Researcher: The target is a DUF3558 domain-containing protein.

Target sequence: MHKTMRRSLTRLVLVGTLSAVAVTGCAGREQKREYAAPQEVCGTPVPASLLEPFLPVGKQVRVGLAETGGIGLRRCNVSVDGKRALSLATEWAGPGTDIAQMYPSWPGIDVRKHVARDGSHSYSEEGGVSKISCPRPDKAWRSQPGQLFAVVFALHTGPENEQAMQRLTAEYARAVGRSAQCNAKGAVQAG

Starting minibinder: DIIARIRRLFREVQTGDPAPQERVARALEEPGFLDELERIAREGDEPESDIAAQLLVFHRQISQ

Modelled complex:
């Protein structure tokens, strides 16, 4: 009696193996990135492993610096097959600018899912904002010291990527702070 | 038409001069224009999406 029930459950497990056919039907999992993730974004080193969660399947990646408006925004776009996937930017703001004031410059991306109590950073799976420590900036913003922010957003992401966005935004902010943009010792100086 | 306009406004911002930038500030106050810039910045092709984003940042800066 008990063994007969287990044979019936085994037939249900065999039906479950037909469901495993559906798992093998996930051919989309065989689609891969046919490009190497970048190791820098417009001259700022960023570990490729931090970029990878936000890079879609595709054949070609391009990294390009957007034309500047002279307003203290420097934006680097990572595009895959001609479509923007990820944007990493630095943005100057006035001294003492609250990170919440940076939110309106986000084109419909909500970065307020996690807000640091000290106001140092804010993020979601869609983007992140972080203060950059830049005590010796290479340019004065509007003739006075300002606050530099890292501003990152991703167009190919999901809820599982919240911590990945926190890490990417934090590392990008640190990397800019170590760069010539912040006159860090040992940084490559542009003429 | 909208694309040509945002490119012209961007060139005026780029001058760094008060009078062109004041004209841009006034244009950004037109009803619905900021909403259109937000849509272009999120959904548009480069370079227009980047231009729209910079105009939005400019607006925030002059509103503070």
């Amino acid at each position: 009696m008990h063994k007969t029930m287990r044979r019936s459950l085994t037939r249900l497990v065999l039906v479950g193996t037909l469901s495993a056919v559906a798992v093998t039907g996930c051919a989309g999992r065989e689609q891969k990135r046919e490009y190497a993730a970048p190791q820098e974004v417009c001259g700022t080193p960023v570990p490729a492993s931090l970029l990878e969660p936000f890079l879609p399947v595709g054949k070609q990646v391009r990294v390009g610096l957007a034309e500047t408006g002279g307003i203290g925004l420097r934006r680097c776009n990572v595009s895959v097959d001609g479509k923007r996937a990820l944007s990493l930017a630095t943005e100057w703001a006035g001294p003492g600018t609250d990170i919440a004031q940076m939110y309106p410059s986000w084109p419909g991306i909500d970065v307020r899912k996690h807000v640091a109590r000290d106001g140092s950073h804010s993020y979601s799976e869609e983007g992140g904002v972080s203060k950059i420590s830049c005590p010796r900036p290479d340019k004065a913003w509007r003739s006075q010291p300002g606050q530099l922010f890292a501003v990152v957003f991703a167009l190919h992401t999901g809820p599982e990527n919240e911590q990945a966005m926190q890490r990417l935004t934090a590392e990008y902010a640190r990397a800019v702070g170590r760069s010539a943009q912040c006159n860090a010792k040992g940084a490559v100086q542009a003429g | 038409d909208i694309i040509a306009r945002i490119r012209r406004l961007f060139r005026e911002v780029q001058t760094g001069d008060p009078a062109p930038q004041e004209r841009v500030a006034r244009a950004l106050e037109e009803p619905g224009f900021l909403d259109e810039l937000e849509r272009i910045a999120r959904e548009g092709d480069e370079p227009e999406s980047d231009i729209a984003a910079q105009l939005l940042v400019f607006h925030r800066q002059i509103s503070q």

Modeller: All structures and binding effects here are computed predictions, not experimental measurements.

Researcher: The first candidate swaps binder glutamine 54 to tyrosine, in helix 4. The glutamine hydrogen-bonds to the target backbone at Glu67 and Gly69 and touches Thr68 and Leu73.

Modeller: It ranks higher and becomes the parent. Tyrosine keeps the Gly69 bond and lies against target Thr68 and Ile71. Its ring probably suits that nonpolar isoleucine.

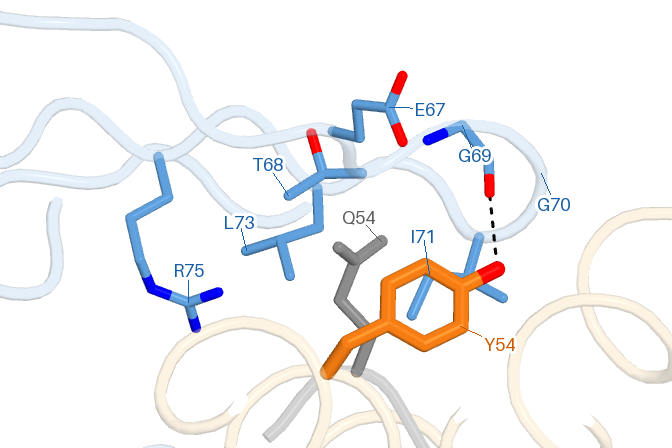
Glutamine 54 (gray) to tyrosine (orange), with target Thr68, Gly69 and Ile71 in blue. In every panel, a dashed line is a polar contact in that particular model; a bond that most other predictions lack is treated as absent in the text.

Researcher: What about leucine 56 to arginine, in the same helix? Leucine rests on target Pro107.

Modeller: This ranks higher too, and is carried forward. The binder shifts, and arginine hydrogen-bonds to the backbone of target Met102, a bond leucine's side chain cannot make and a plausible source of the gain.

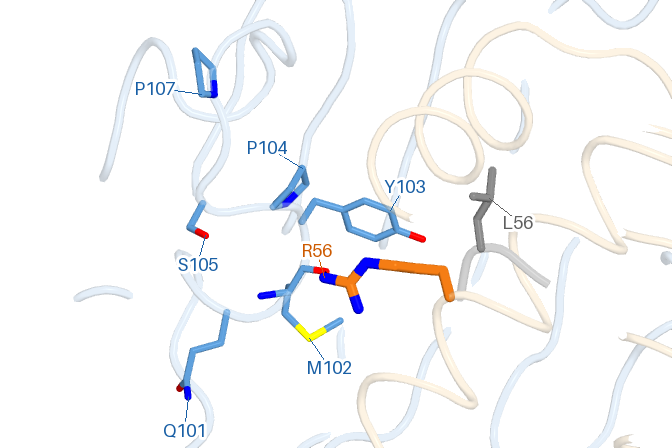
Leucine 56 to arginine, near target Met102 and Pro107.

Researcher: And serine 49 to aspartate? This helix 4 serine hydrogen-bonds to target Arg75 and Arg84.

Modeller: The candidate ranks far lower. Aspartate forms a salt bridge with Arg84, but the binder moves and the Arg75 bonds disappear. Matching charge apparently cannot replace serine's hydrogen-bond geometry.

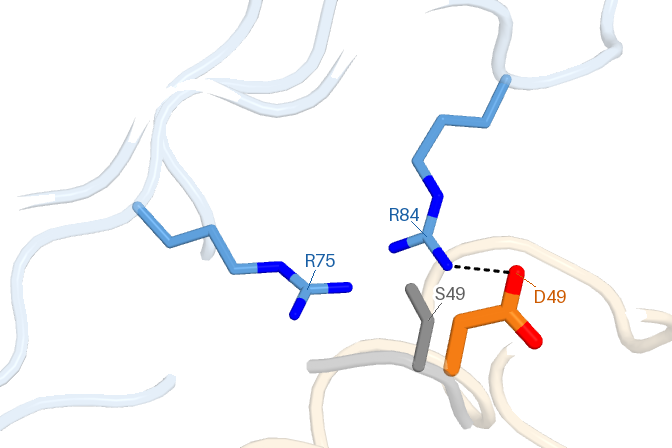
Serine 49 to aspartate, beside target Arg75 and Arg84.

Researcher: In helix 1, glutamine 14 to isoleucine? In the parent, the glutamine has no lasting target contact.

Modeller: It ranks far lower. Isoleucine finds no partner either, and the binder repositions, losing the bond from its Gln64 to target Thr97. Contacts at position 14 don't explain the drop.

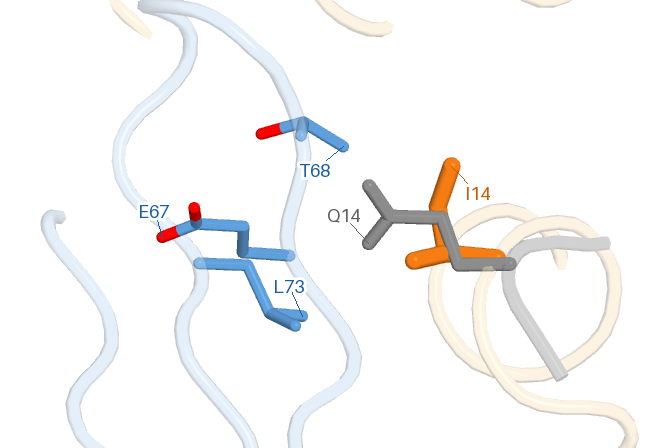
Glutamine 14 to isoleucine, with the parent overlaid on the new pose, near target Glu67 and Thr68.

Researcher: How does valine 57 to isoleucine fare? The valine, in helix 4, nestles against target Ile71, Leu73 and Glu91.

Modeller: Far lower than the parent, with no reliable placement on the target. Perhaps this spot has no room for an extra carbon.

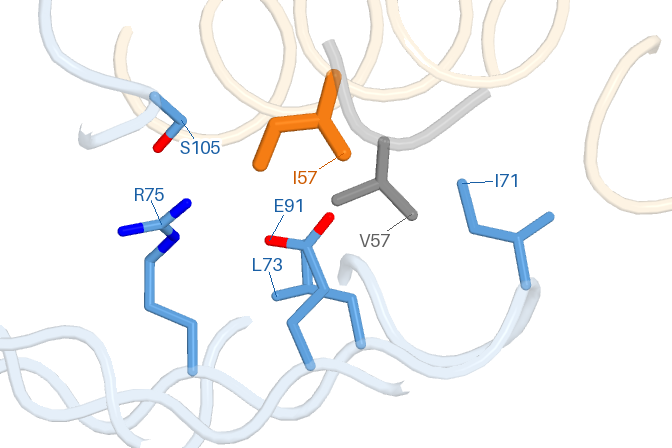
Valine 57 to isoleucine, among target Ile71, Leu73 and Glu91.

Researcher: Phenylalanine 10 to leucine? The ring reaches from helix 1 to target Thr68.

Modeller: That ranks lower. Leucine makes no persistent contact, probably because it is too short to span the gap.

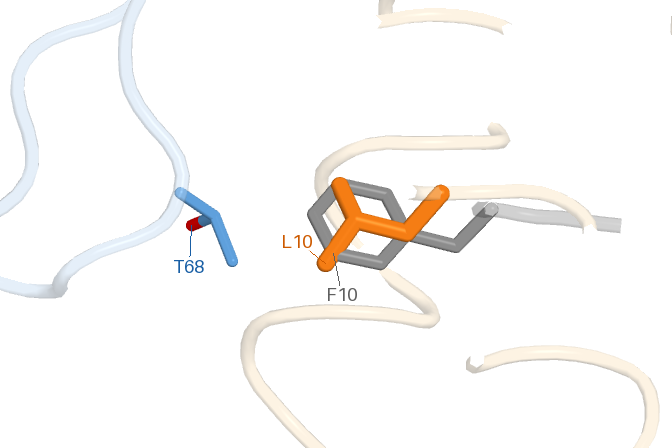
Phenylalanine 10 to leucine, opposite target Thr68.

Researcher: Next is arginine 60 to serine, in helix 4. Arginine forms a salt bridge with target Glu91 and leans on Met102.

Modeller: The swap ranks far lower, and the binding arrangement becomes uncertain. Serine has neither the charge nor the reach that those contacts presumably require.

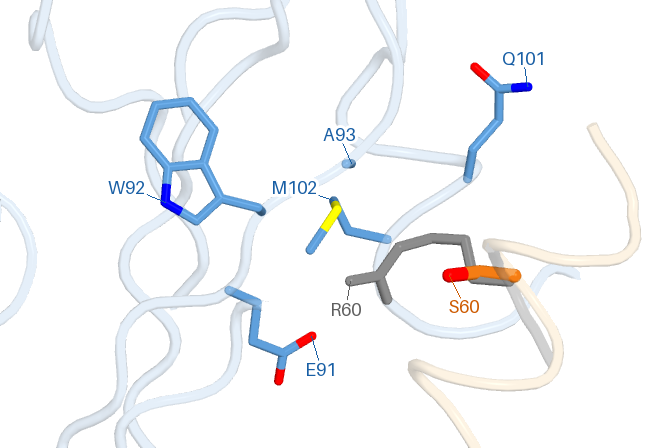
Arginine 60 to serine, overlaid on the parent's pose, with target Glu91 and Met102.

Researcher: What of alanine 41 to valine, in helix 3? Alanine's backbone hydrogen-bonds to target Arg75 and Arg84.

Modeller: It ranks about level, so the parent stays. Valine retains those bonds and adds contact with target Phe153. The backbone seems to be what matters here.

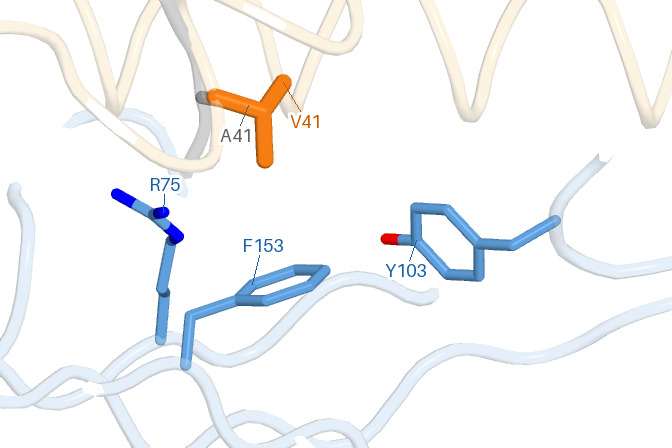
Alanine 41 to valine, near target Arg75 and Phe153.

Researcher: Glycine 44 to serine? This loop glycine bonds to target Arg84 through its backbone.

Modeller: This candidate ranks far lower. Serine loses that bond, the binder shifts, and the backbone bonds from binder Ala41 to target Arg75 and binder Arg42 to target Arg84 also go. The loop may need a shape that glycine adopts more easily.

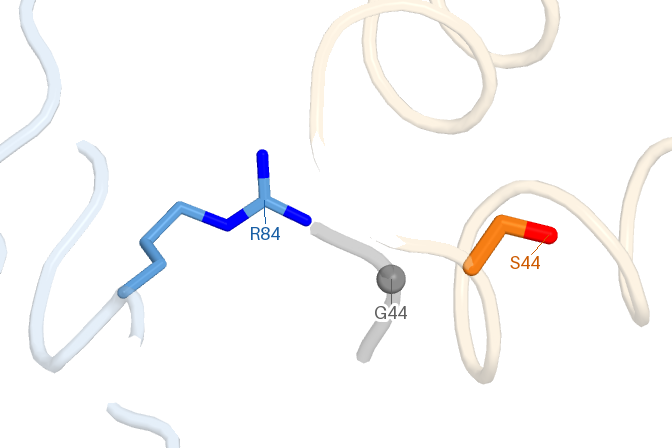
Glycine 44 to serine, beside target Arg84.

Researcher: And glutamate 38 to valine? In helix 3, the glutamate lies against target Tyr103, Pro104 and Trp106.

Modeller: It ranks higher, giving a new parent. Valine touches Trp106, while binder Asp35 meets target Pro107 and binder Arg42 bonds to the backbone of target Ala154. A compact nonpolar group likely suits this aromatic, proline-containing loop better than a charge does.

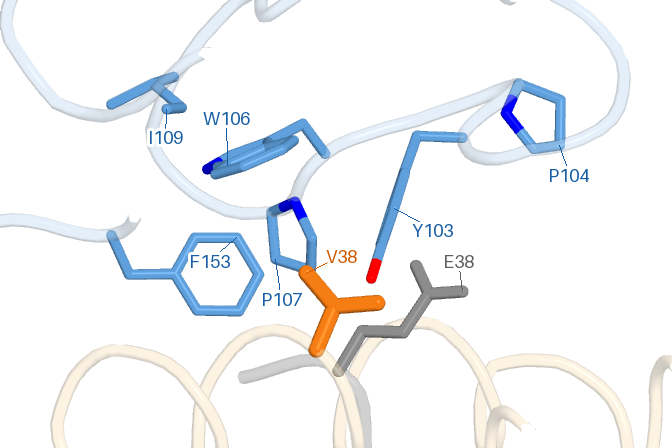
Glutamate 38 to valine, with target Tyr103, Pro104 and Trp106.

Researcher: Isoleucine 40 to lysine, also in helix 3? Isoleucine only grazes target Arg84.

Modeller: That ranks far lower. Lysine holds no target residue, and the binder moves, shedding several helix 3 contacts. The isoleucine may support the binder's own fold.

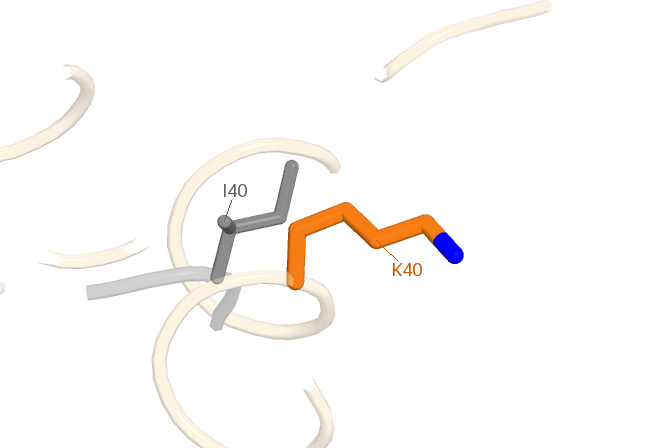
Isoleucine 40 to lysine, with the parent overlaid on the new pose.

Researcher: What about arginine 42 to lysine? This helix 3 arginine pairs with target Glu126, touches Phe153 and bonds to Ala154's backbone, while its own backbone bonds to target Arg84.

Modeller: The ranking is essentially unchanged, and arginine stays. Lysine loses the Ala154 bond, keeps the rest and adds target Ile109. Either long, positive side chain appears to serve.

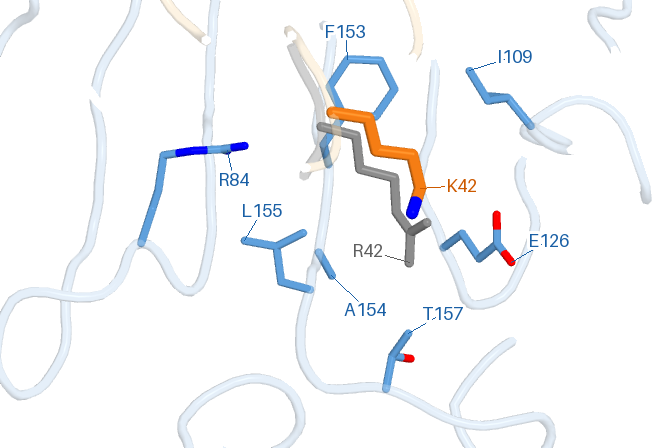
Arginine 42 to lysine, among target Ile109, Glu126 and Phe153.

Researcher: Now tyrosine 54 to glutamine, restoring the starting residue. In this parent, tyrosine contacts target Ile71.

Modeller: It ranks far lower. Glutamine regains its bonds to the target backbone at Glu67 and Gly69 and its contacts with Thr68 and Leu73, but leaves Ile71. This again suggests that covering Ile71 outweighs those bonds.

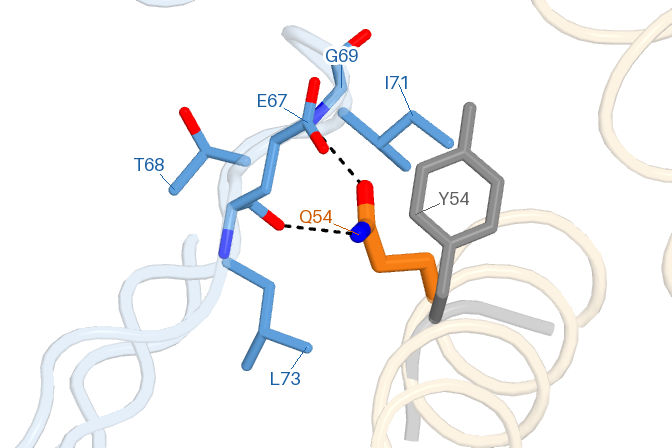
Tyrosine 54 to glutamine, with target Glu67, Gly69 and Ile71.

Researcher: Glutamate 46 to serine? From the binder's loop, glutamate makes a salt bridge with target Arg62 and a hydrogen bond with Asn77.

Modeller: The result ranks far lower. Serine keeps neither, and the binder settles differently. Glutamate's length and charge probably help anchor the loop.

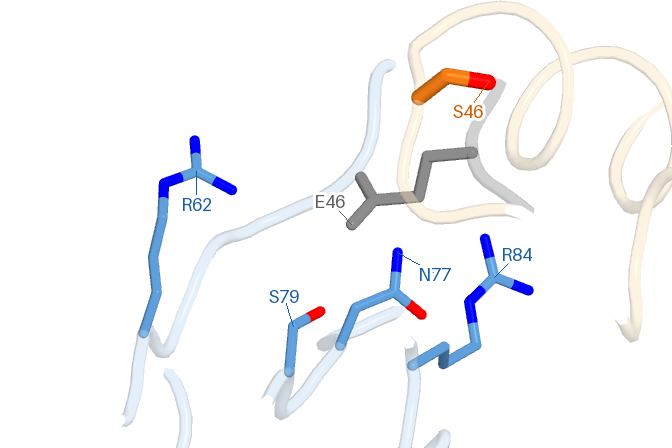
Glutamate 46 to serine, near target Arg62 and Asn77.

Researcher: And isoleucine 40 to glutamine, at the position that just brushes target Arg84?

Modeller: It ranks far lower, with no dependable binding arrangement. Interface contacts don't account for this, but both polar replacements fare poorly, consistent with a nonpolar role inside the binder.

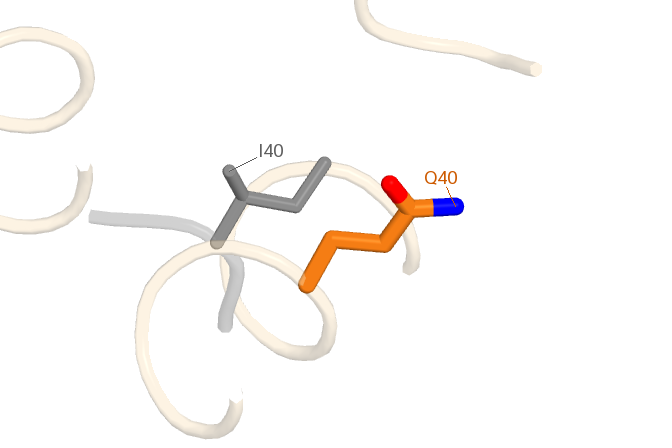
Isoleucine 40 to glutamine, overlaid on the parent's pose.

Researcher: How about aspartate 50 to glutamate, in helix 4? Aspartate pairs with target Arg75, hydrogen-bonds to Asn77 and touches Ala66 and Thr68.

Modeller: This ranks lower. Glutamate keeps all those partners except Thr68 and adds a salt bridge to target Arg84, but binder Ser49 loses its bond to Arg75. The longer chain may disturb the neighbouring polar network.

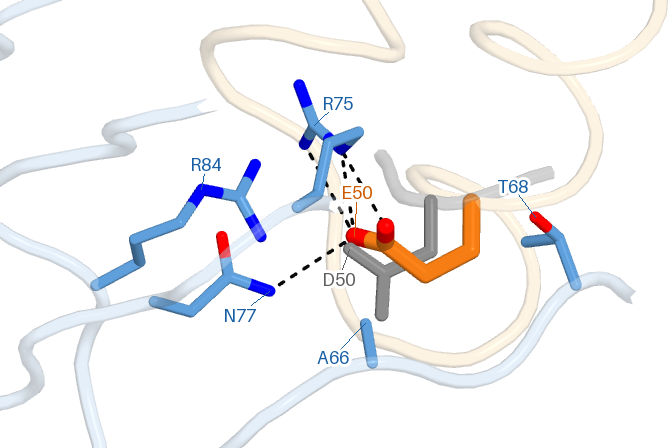
Aspartate 50 to glutamate, with target Arg75, Asn77 and Arg84.

Researcher: Which candidate is best overall?

Modeller: The one combining glutamine 54 to tyrosine, leucine 56 to arginine and glutamate 38 to valine. It ranks far higher than the start, and its interface is predicted with confidence.

Final sequence: DIIARIRRLFREVQTGDPAPQERVARALEEPGFLDELVRIAREGDEPESDIAAYLRVFHRQISQ

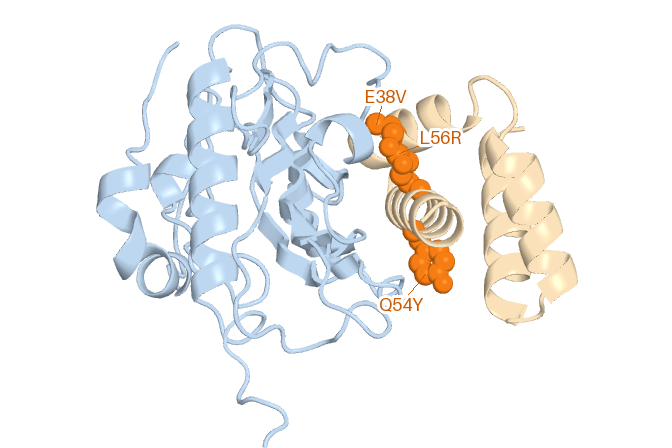
The final complex, with the target pale blue, the binder pale orange and the changed side chains as orange spheres.

Researcher: So what does this target want from a binder?

Modeller: The predictions favor a closely fitted polar network around target Arg62, Arg75, Asn77 and Arg84. The binder supplies it through the backbone at positions 41, 42 and 44, a long acid at 46, a small hydroxyl side chain at 49 and a short acid at 50.

They also favor nonpolar contacts: binder Tyr54 and Val57 against target Ile71, binder Val38 against target Trp106, and binder Phe10 against target Thr68. Long, positive side chains suit binder positions 42, 56 and 60, facing target Glu126, the Met102 backbone and Glu91 respectively.

In the binder, valine at 41 and lysine at 42 are tolerated. The predictions argue against enlarging Gly44, Ser49, Asp50 or Val57, shortening Phe10, Glu46 or Arg60, making Ile40 polar, or putting isoleucine at 14. An added salt bridge is not expected to improve binding if it costs the surrounding hydrogen bonds.